Researcher: The target is a bacterial Roadblock/LC7 domain-containing protein: MKLHPEAEAFCREKLGGLIDRCEGAYGAILSTIDGNELTAATQRELPTSRIAAMSSSLVALGETMAREARQQACKFVIVENSDGYAVTMRITPRLVLTSFAGKQANLGMLLSSSRATADVIASSVKTS

The starting nanobody, numbered sequentially along its chain, is: QVQLVESGGSLVQPGGSLRLSCAASGRTSKIYAIGWFRQAPGKEREFVAAIGWRGGSTNYADSAKGRFTLSRDNTKNTVYLQMNSLKPDDTAVYYCAAMKFKQETYAEENYDYWGQGTQVTVSS

Modeller: All structures and outcomes here come from computation, not from experiment.

Researcher: Does R27G leave the binder's predicted affinity intact?

Modeller: No, predicted affinity drops. R27 in CDR1 only grazes target D20, yet with glycine there the binder cannot be placed reliably. So slight a contact hardly explains the loss, though glycine may loosen the loop.

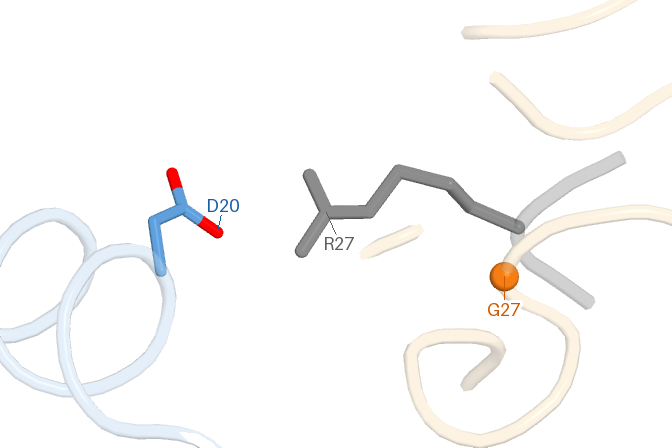
R27G beside target D20, with the old side chain in gray, the new one in orange and target residues in blue. The close-ups each come from a single predicted structure, whose polar contacts are dashed; the discussion ignores those that don't recur across predictions.

Researcher: Tell me whether K30R leaves modelled binding better or worse than the incumbent, our best design so far.

Modeller: Neither; predicted binding is about equal. K30 in CDR1 hydrogen-bonds to the backbone of target I19 and A25 and rests against Q43. Arginine keeps the I19 bond and the main-chain bond to Q43, trading the rest for packing against I19 and a salt bridge with target E23. The exchange seems to balance, and the starting design stays.

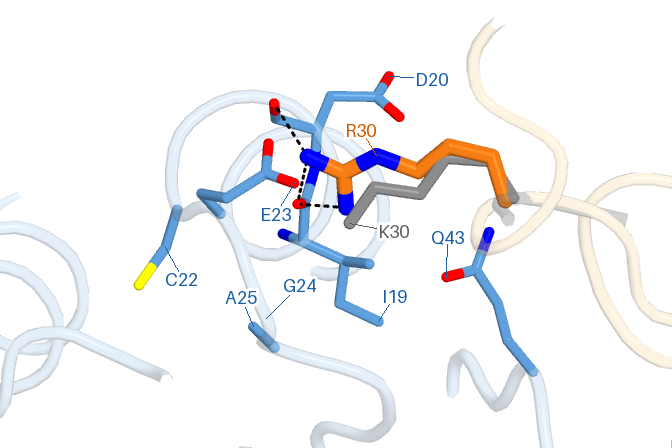
K30R with target I19, D20, C22, E23, G24, A25 and Q43.

Researcher: Does K30R/F101L/Y111F weaken predicted binding?

Modeller: Yes, it is predicted to, and the binding mode becomes uncertain. F101 in CDR3 originally lies against target G16, I19, A41 and Q43, while binder Y111 has no lasting contact. A smaller leucine might fill that patch poorly, but this design cannot separate the three mutations.

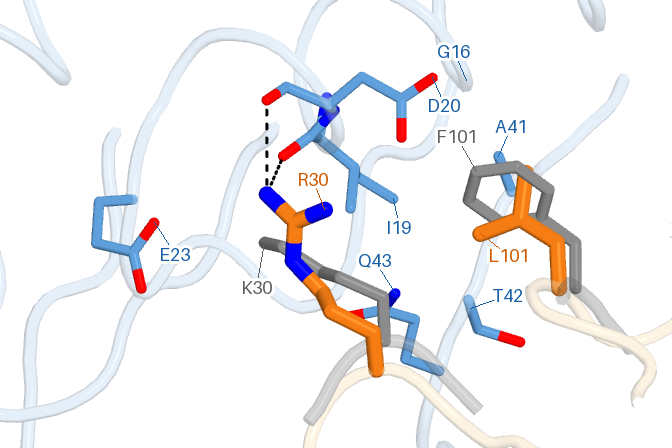
K30R/F101L with target G16, I19, D20, E23, A41, T42 and Q43.

Researcher: Imagine a design that differs from the incumbent only by F101Y. How would its affinity compare?

Modeller: Its predicted affinity is lower, and no dependable arrangement emerges. Tyrosine adds just a hydroxyl to a ring that lies against the target's helix at G16 and I19 and its strand at A41. That largely nonpolar spot may offer a hydroxyl neither room nor a partner.

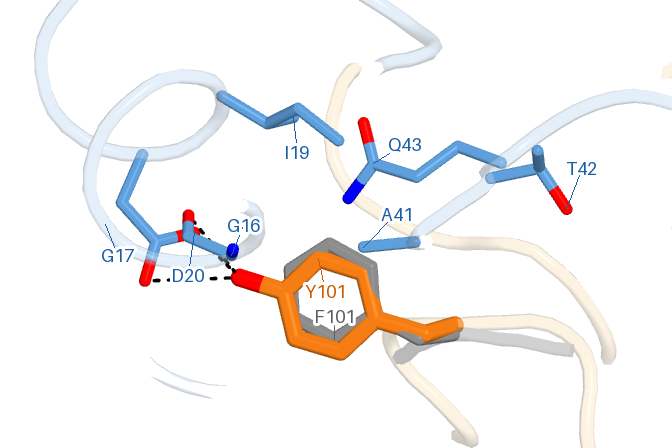
F101Y with target G16, G17, I19, D20, A41, T42 and Q43.

Researcher: Is the Y32L design better, worse or the same as the incumbent?

Modeller: Far worse, by prediction. Y32 in CDR1 lies along target Q43 and R44 and hydrogen-bonds to E45. With leucine, the binder's position is unresolved. Leucine has neither the flat ring nor the hydroxyl, and both probably suit this polar target loop.

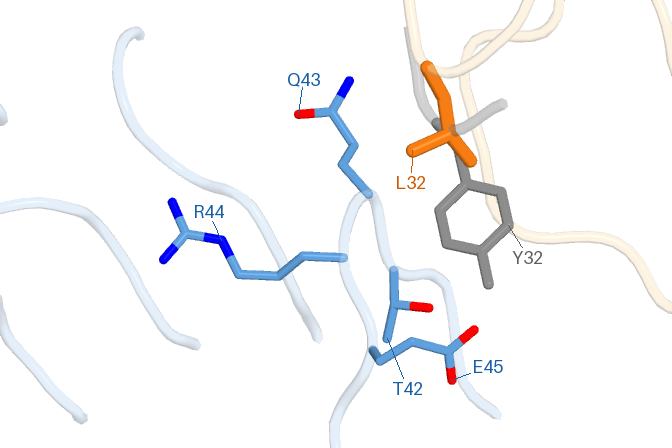
Y32L with target T42, Q43, R44 and E45.

Researcher: Does Y32E/R54P/K102R leave predicted affinity intact?

Modeller: No, computed affinity drops sharply, leaving no trustworthy complex to inspect. Glutamate replaces the tyrosine that bonds to target E45, and may repel that acid. Proline removes CDR2's arginine contact with target R44 and constrains the backbone, while K102R in CDR3 alters a salt bridge partner of target E45. Any of these could contribute.

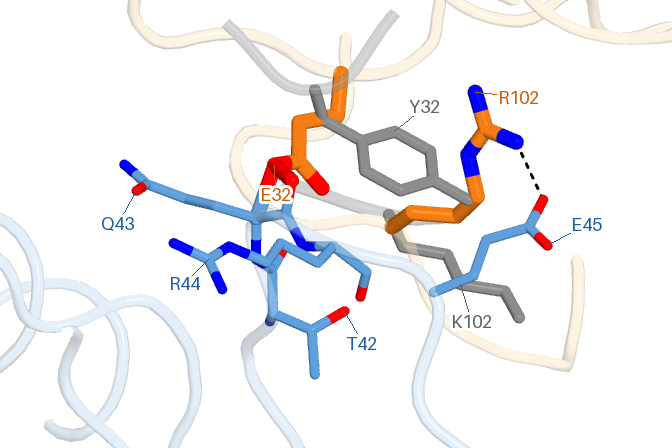
Y32E/K102R with target T42, Q43, R44 and E45.

Researcher: Tell me whether I31T/G55E/S57T leaves modelled binding better or worse than the incumbent.

Modeller: Better, as predicted, and this design becomes the incumbent. G55 in CDR2 has no stable contact, whereas glutamate settles against target R44 and E45 and hydrogen-bonds to the E45 backbone. Binder position 31 still only brushes target Q43, and position 57 stays unengaged. The new contacts make G55E a plausible contributor, but the gain belongs to the three together.

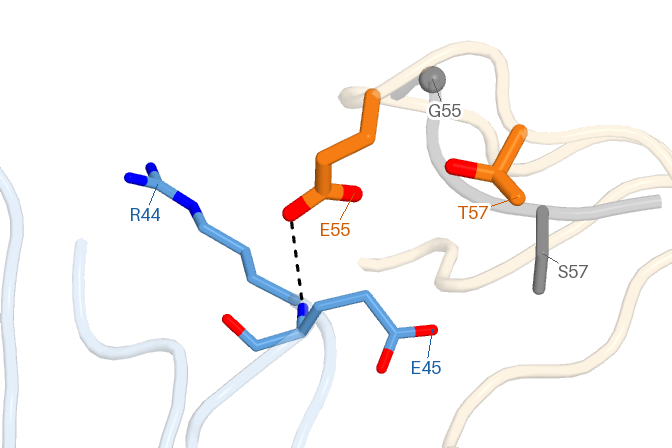
G55E/S57T with target R44 and E45.

Researcher: Does R54W weaken predicted binding?

Modeller: No, it is predicted to strengthen it. Binder R54 leans on target R44, bringing two positive charges together. Tryptophan keeps the contact without that repulsion, and an aromatic face generally pairs well with arginine, which may explain the gain. R54W is carried forward.

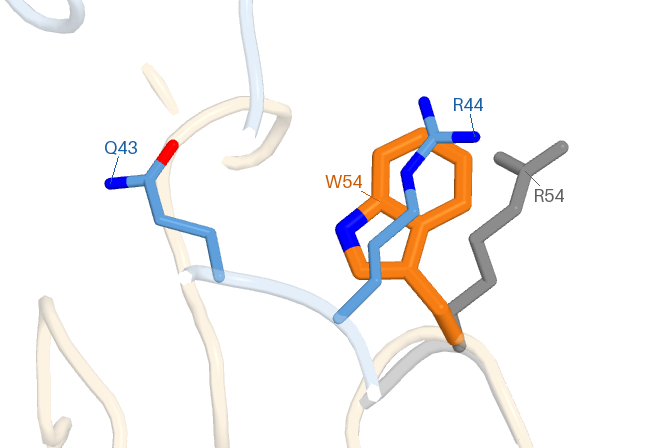
R54W with target Q43 and R44.

Researcher: Imagine this incumbent with only Y32I added. How would its affinity compare?

Modeller: Much lower affinity is expected. The binder's tyrosine now lies against target Q43, R44 and E45, still hydrogen-bonding to E45. Isoleucine yields no reliable placement; its short, branched side chain probably cannot cover that stretch, and it cannot supply the bond.

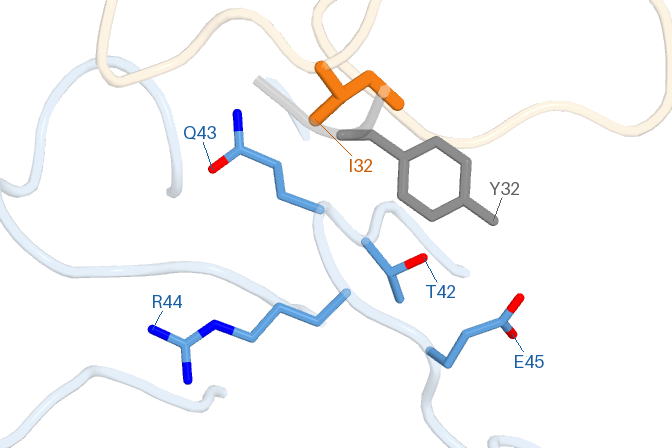
Y32I with target T42, Q43, R44 and E45.

Researcher: Is the Y32K design better, worse or the same as the incumbent?

Modeller: Worse, in the prediction. Lysine stays against target Q43 and R44, and forms a salt bridge with E45 in place of tyrosine's hydrogen bond and packing. Binder E55 also ends up near the like charge of target E45. Even a complementary charge apparently cannot replace the ring's fit.

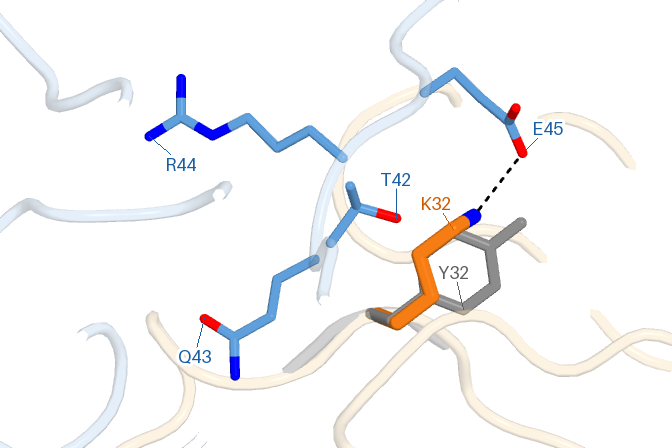
Y32K with target T42, Q43, R44 and E45.

Researcher: Does F101L on its own leave predicted affinity intact?

Modeller: No, predicted affinity falls. Leucine still meets target A41 and Q43 but loses G16 and I19 on the helix. Binder R27 gains a salt bridge with target D20, which evidently does not compensate. Phenylalanine's reach across both helix and strand seems to matter.

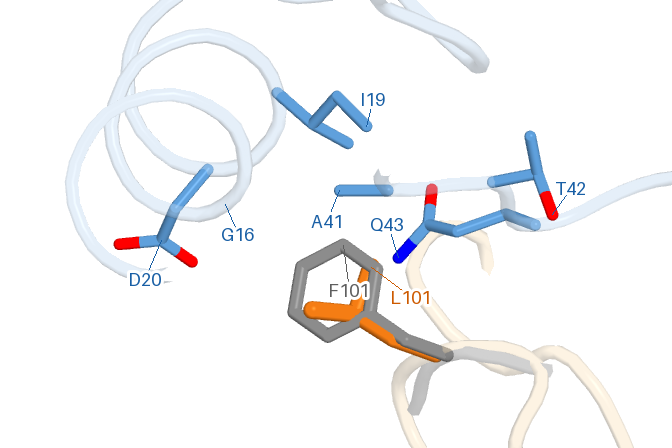
F101L with target G16, I19, D20, A41, T42 and Q43.

Researcher: Tell me whether S29E/T31F/F101L leaves modelled binding better or worse than the incumbent.

Modeller: Far worse, as modelled. CDR1 positions 29 and 31 only skim target Q43, before and after. Binder L101 holds on to target I19, A41 and Q43 but loses G16. These modest changes in contact do not account for so large a drop.

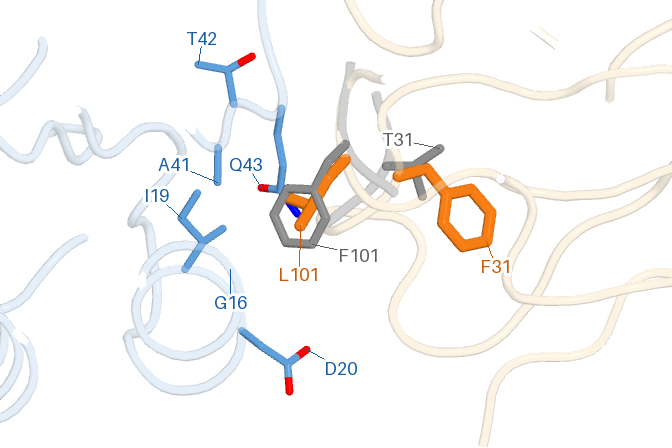
T31F/F101L with target G16, I19, D20, A41, T42 and Q43.

Researcher: Does K30W weaken predicted binding?

Modeller: Yes, predicted binding is much weaker. In the incumbent, K30 hydrogen-bonds to the backbone of target I19, C22 and A25, where a helix gives way to a loop. Tryptophan leaves the docking uncertain. A slender lysine can offer its charged tip to several carbonyls at once, which a bulky ring presumably cannot imitate.

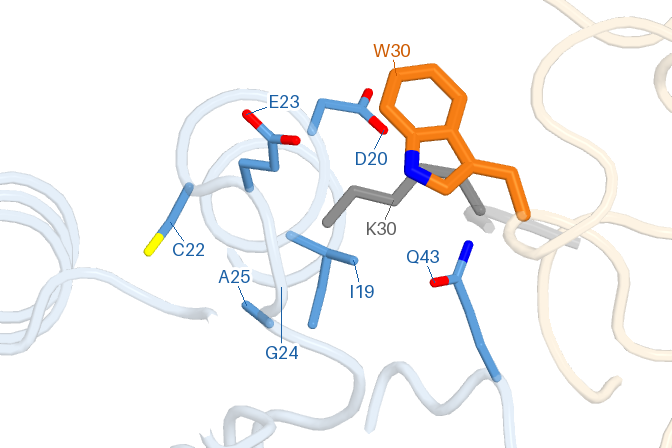
K30W with target I19, D20, C22, E23, G24, A25 and Q43.

Researcher: Imagine a design that differs from the incumbent only by G52L. How would its affinity compare?

Modeller: Its computed affinity is higher. G52 in CDR2 makes no consistent contact, while leucine reaches target E45. Even glutamate has a hydrocarbon stem that a nonpolar side chain can lie against, so added packing is a likely reason. This design is the new incumbent.

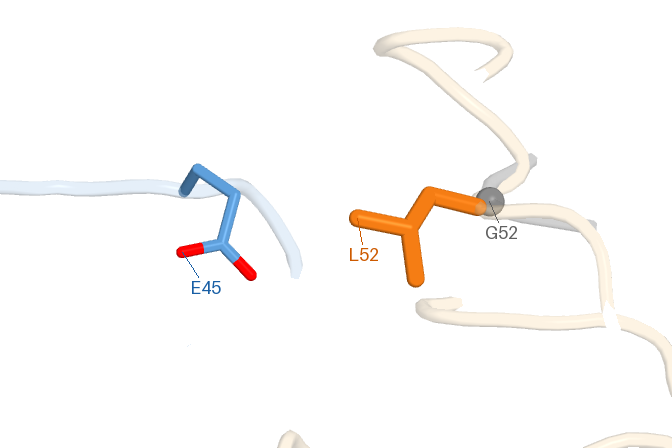
G52L with target E45.

Researcher: Is the E55N design better, worse or the same as that incumbent?

Modeller: Far worse, by prediction. Binder E55 sits against target R44 and E45 and bonds to the E45 backbone; the shorter, neutral asparagine keeps none of this. Binder Y32 also loses its packing with both residues, and L52 loses its own with target E45. This suggests that the glutamate steadies its neighbours' contacts too.

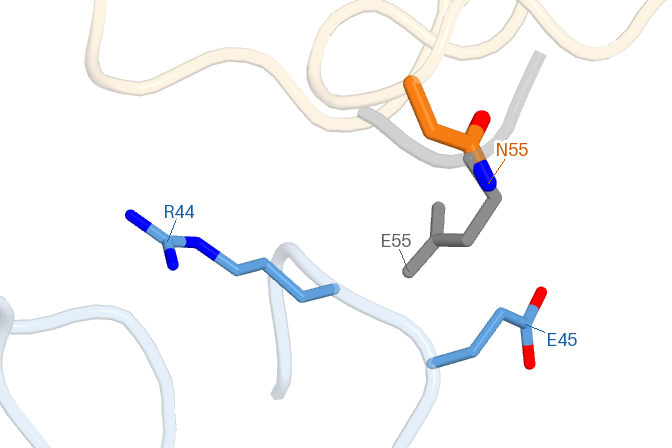
E55N with target R44 and E45.

Researcher: With L52 now in the binder, does Y32I leave predicted affinity intact?

Modeller: No, modelled affinity drops. Isoleucine contacts target Q43 and R44 but has neither tyrosine's packing against E45 nor its hydrogen bond there. Covering only part of the loop appears to be insufficient.

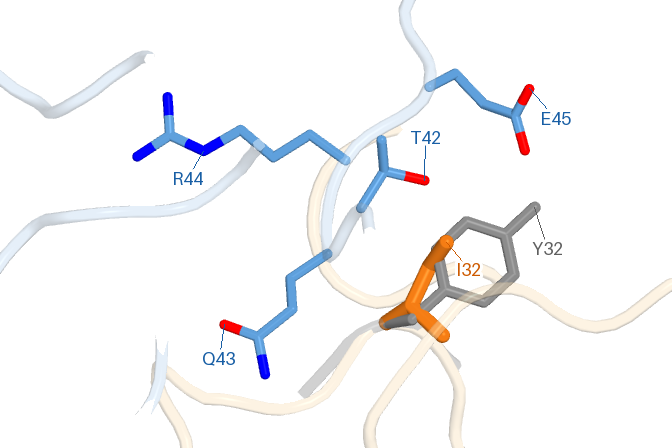
Y32I with target T42, Q43, R44 and E45.

Researcher: Tell me whether K102Y leaves modelled binding better or worse than the incumbent.

Modeller: Worse, as computed. The backbone-to-backbone hydrogen bond with target T42 survives, but lysine's salt bridge and packing with target E45 go. Binder Y32 loses its hold on E45 as well, and binder E55 now lies near that like charge. The lysine probably both positions the target's glutamate and offsets its charge.

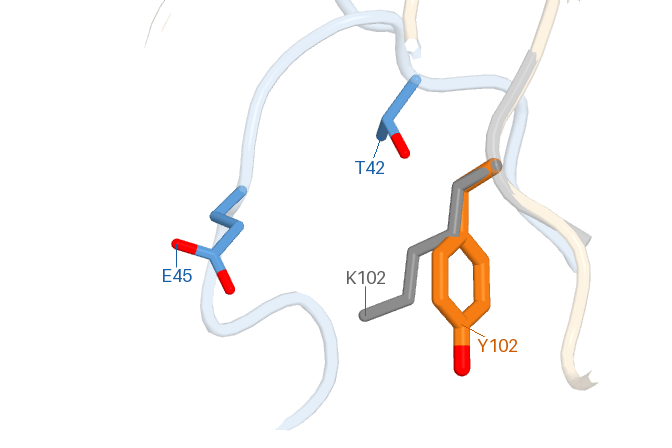
K102Y with target T42 and E45.

Researcher: Does F101L weaken predicted binding in the current incumbent?

Modeller: Yes, weaker binding is predicted. Leucine keeps target A41 and Q43 but gives up G16 and I19, and the salt bridge between binder R27 and target D20 reappears. The extra packing in CDR2 does not seem to make the ring dispensable.

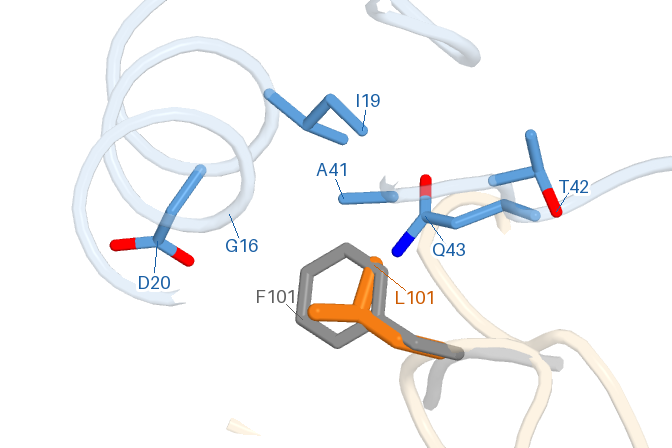
F101L with target G16, I19, D20, A41, T42 and Q43.

Researcher: Which design is best overall?

Modeller: The one carrying I31T/G52L/R54W/G55E/S57T. It is predicted to bind far better than the start, with a confidently modelled interface. Its sequence is: QVQLVESGGSLVQPGGSLRLSCAASGRTSKTYAIGWFRQAPGKEREFVAAILWWEGTTNYADSAKGRFTLSRDNTKNTVYLQMNSLKPDDTAVYYCAAMKFKQETYAEENYDYWGQGTQVTVSS

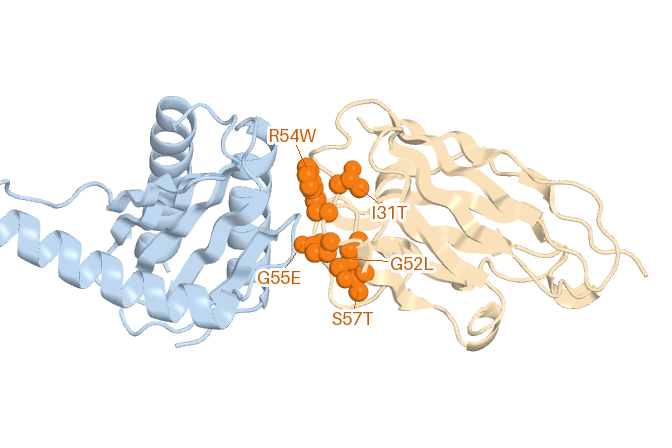
The whole final complex, with the target in pale blue, the binder in pale orange and side chains that differ from the start as orange spheres.

Researcher: What does this target want from a binder?

Modeller: Around the target's G16 to A25 stretch, the predictions favor phenylalanine at binder position 101, spanning helix and strand, and a long, positive hydrogen-bond donor at 30, where lysine and arginine do about equally well. They also favor keeping binder R27, which ends up bonded to the backbone of target D20 and paired with E23. Binder K100 forms a salt bridge with target D20, though no mutation tests it.

At the target's Q43 to E45 loop, they favor enclosure by all three CDRs: tyrosine at 32 for its ring and hydroxyl, leucine at 52 against target E45, tryptophan at 54 against target R44, glutamate at 55 reaching the backbone, and lysine at 102 pairing with target E45.

They argue against bulky tryptophan at binder position 30, aliphatic or charged replacements at 32, a positive charge at 54, asparagine at 55, leucine or tyrosine at 101, and giving up the lysine at 102 for tyrosine. The predicted gains come with new or better-matched CDR2 contacts, while the existing CDR1 and CDR3 anchors stay in place.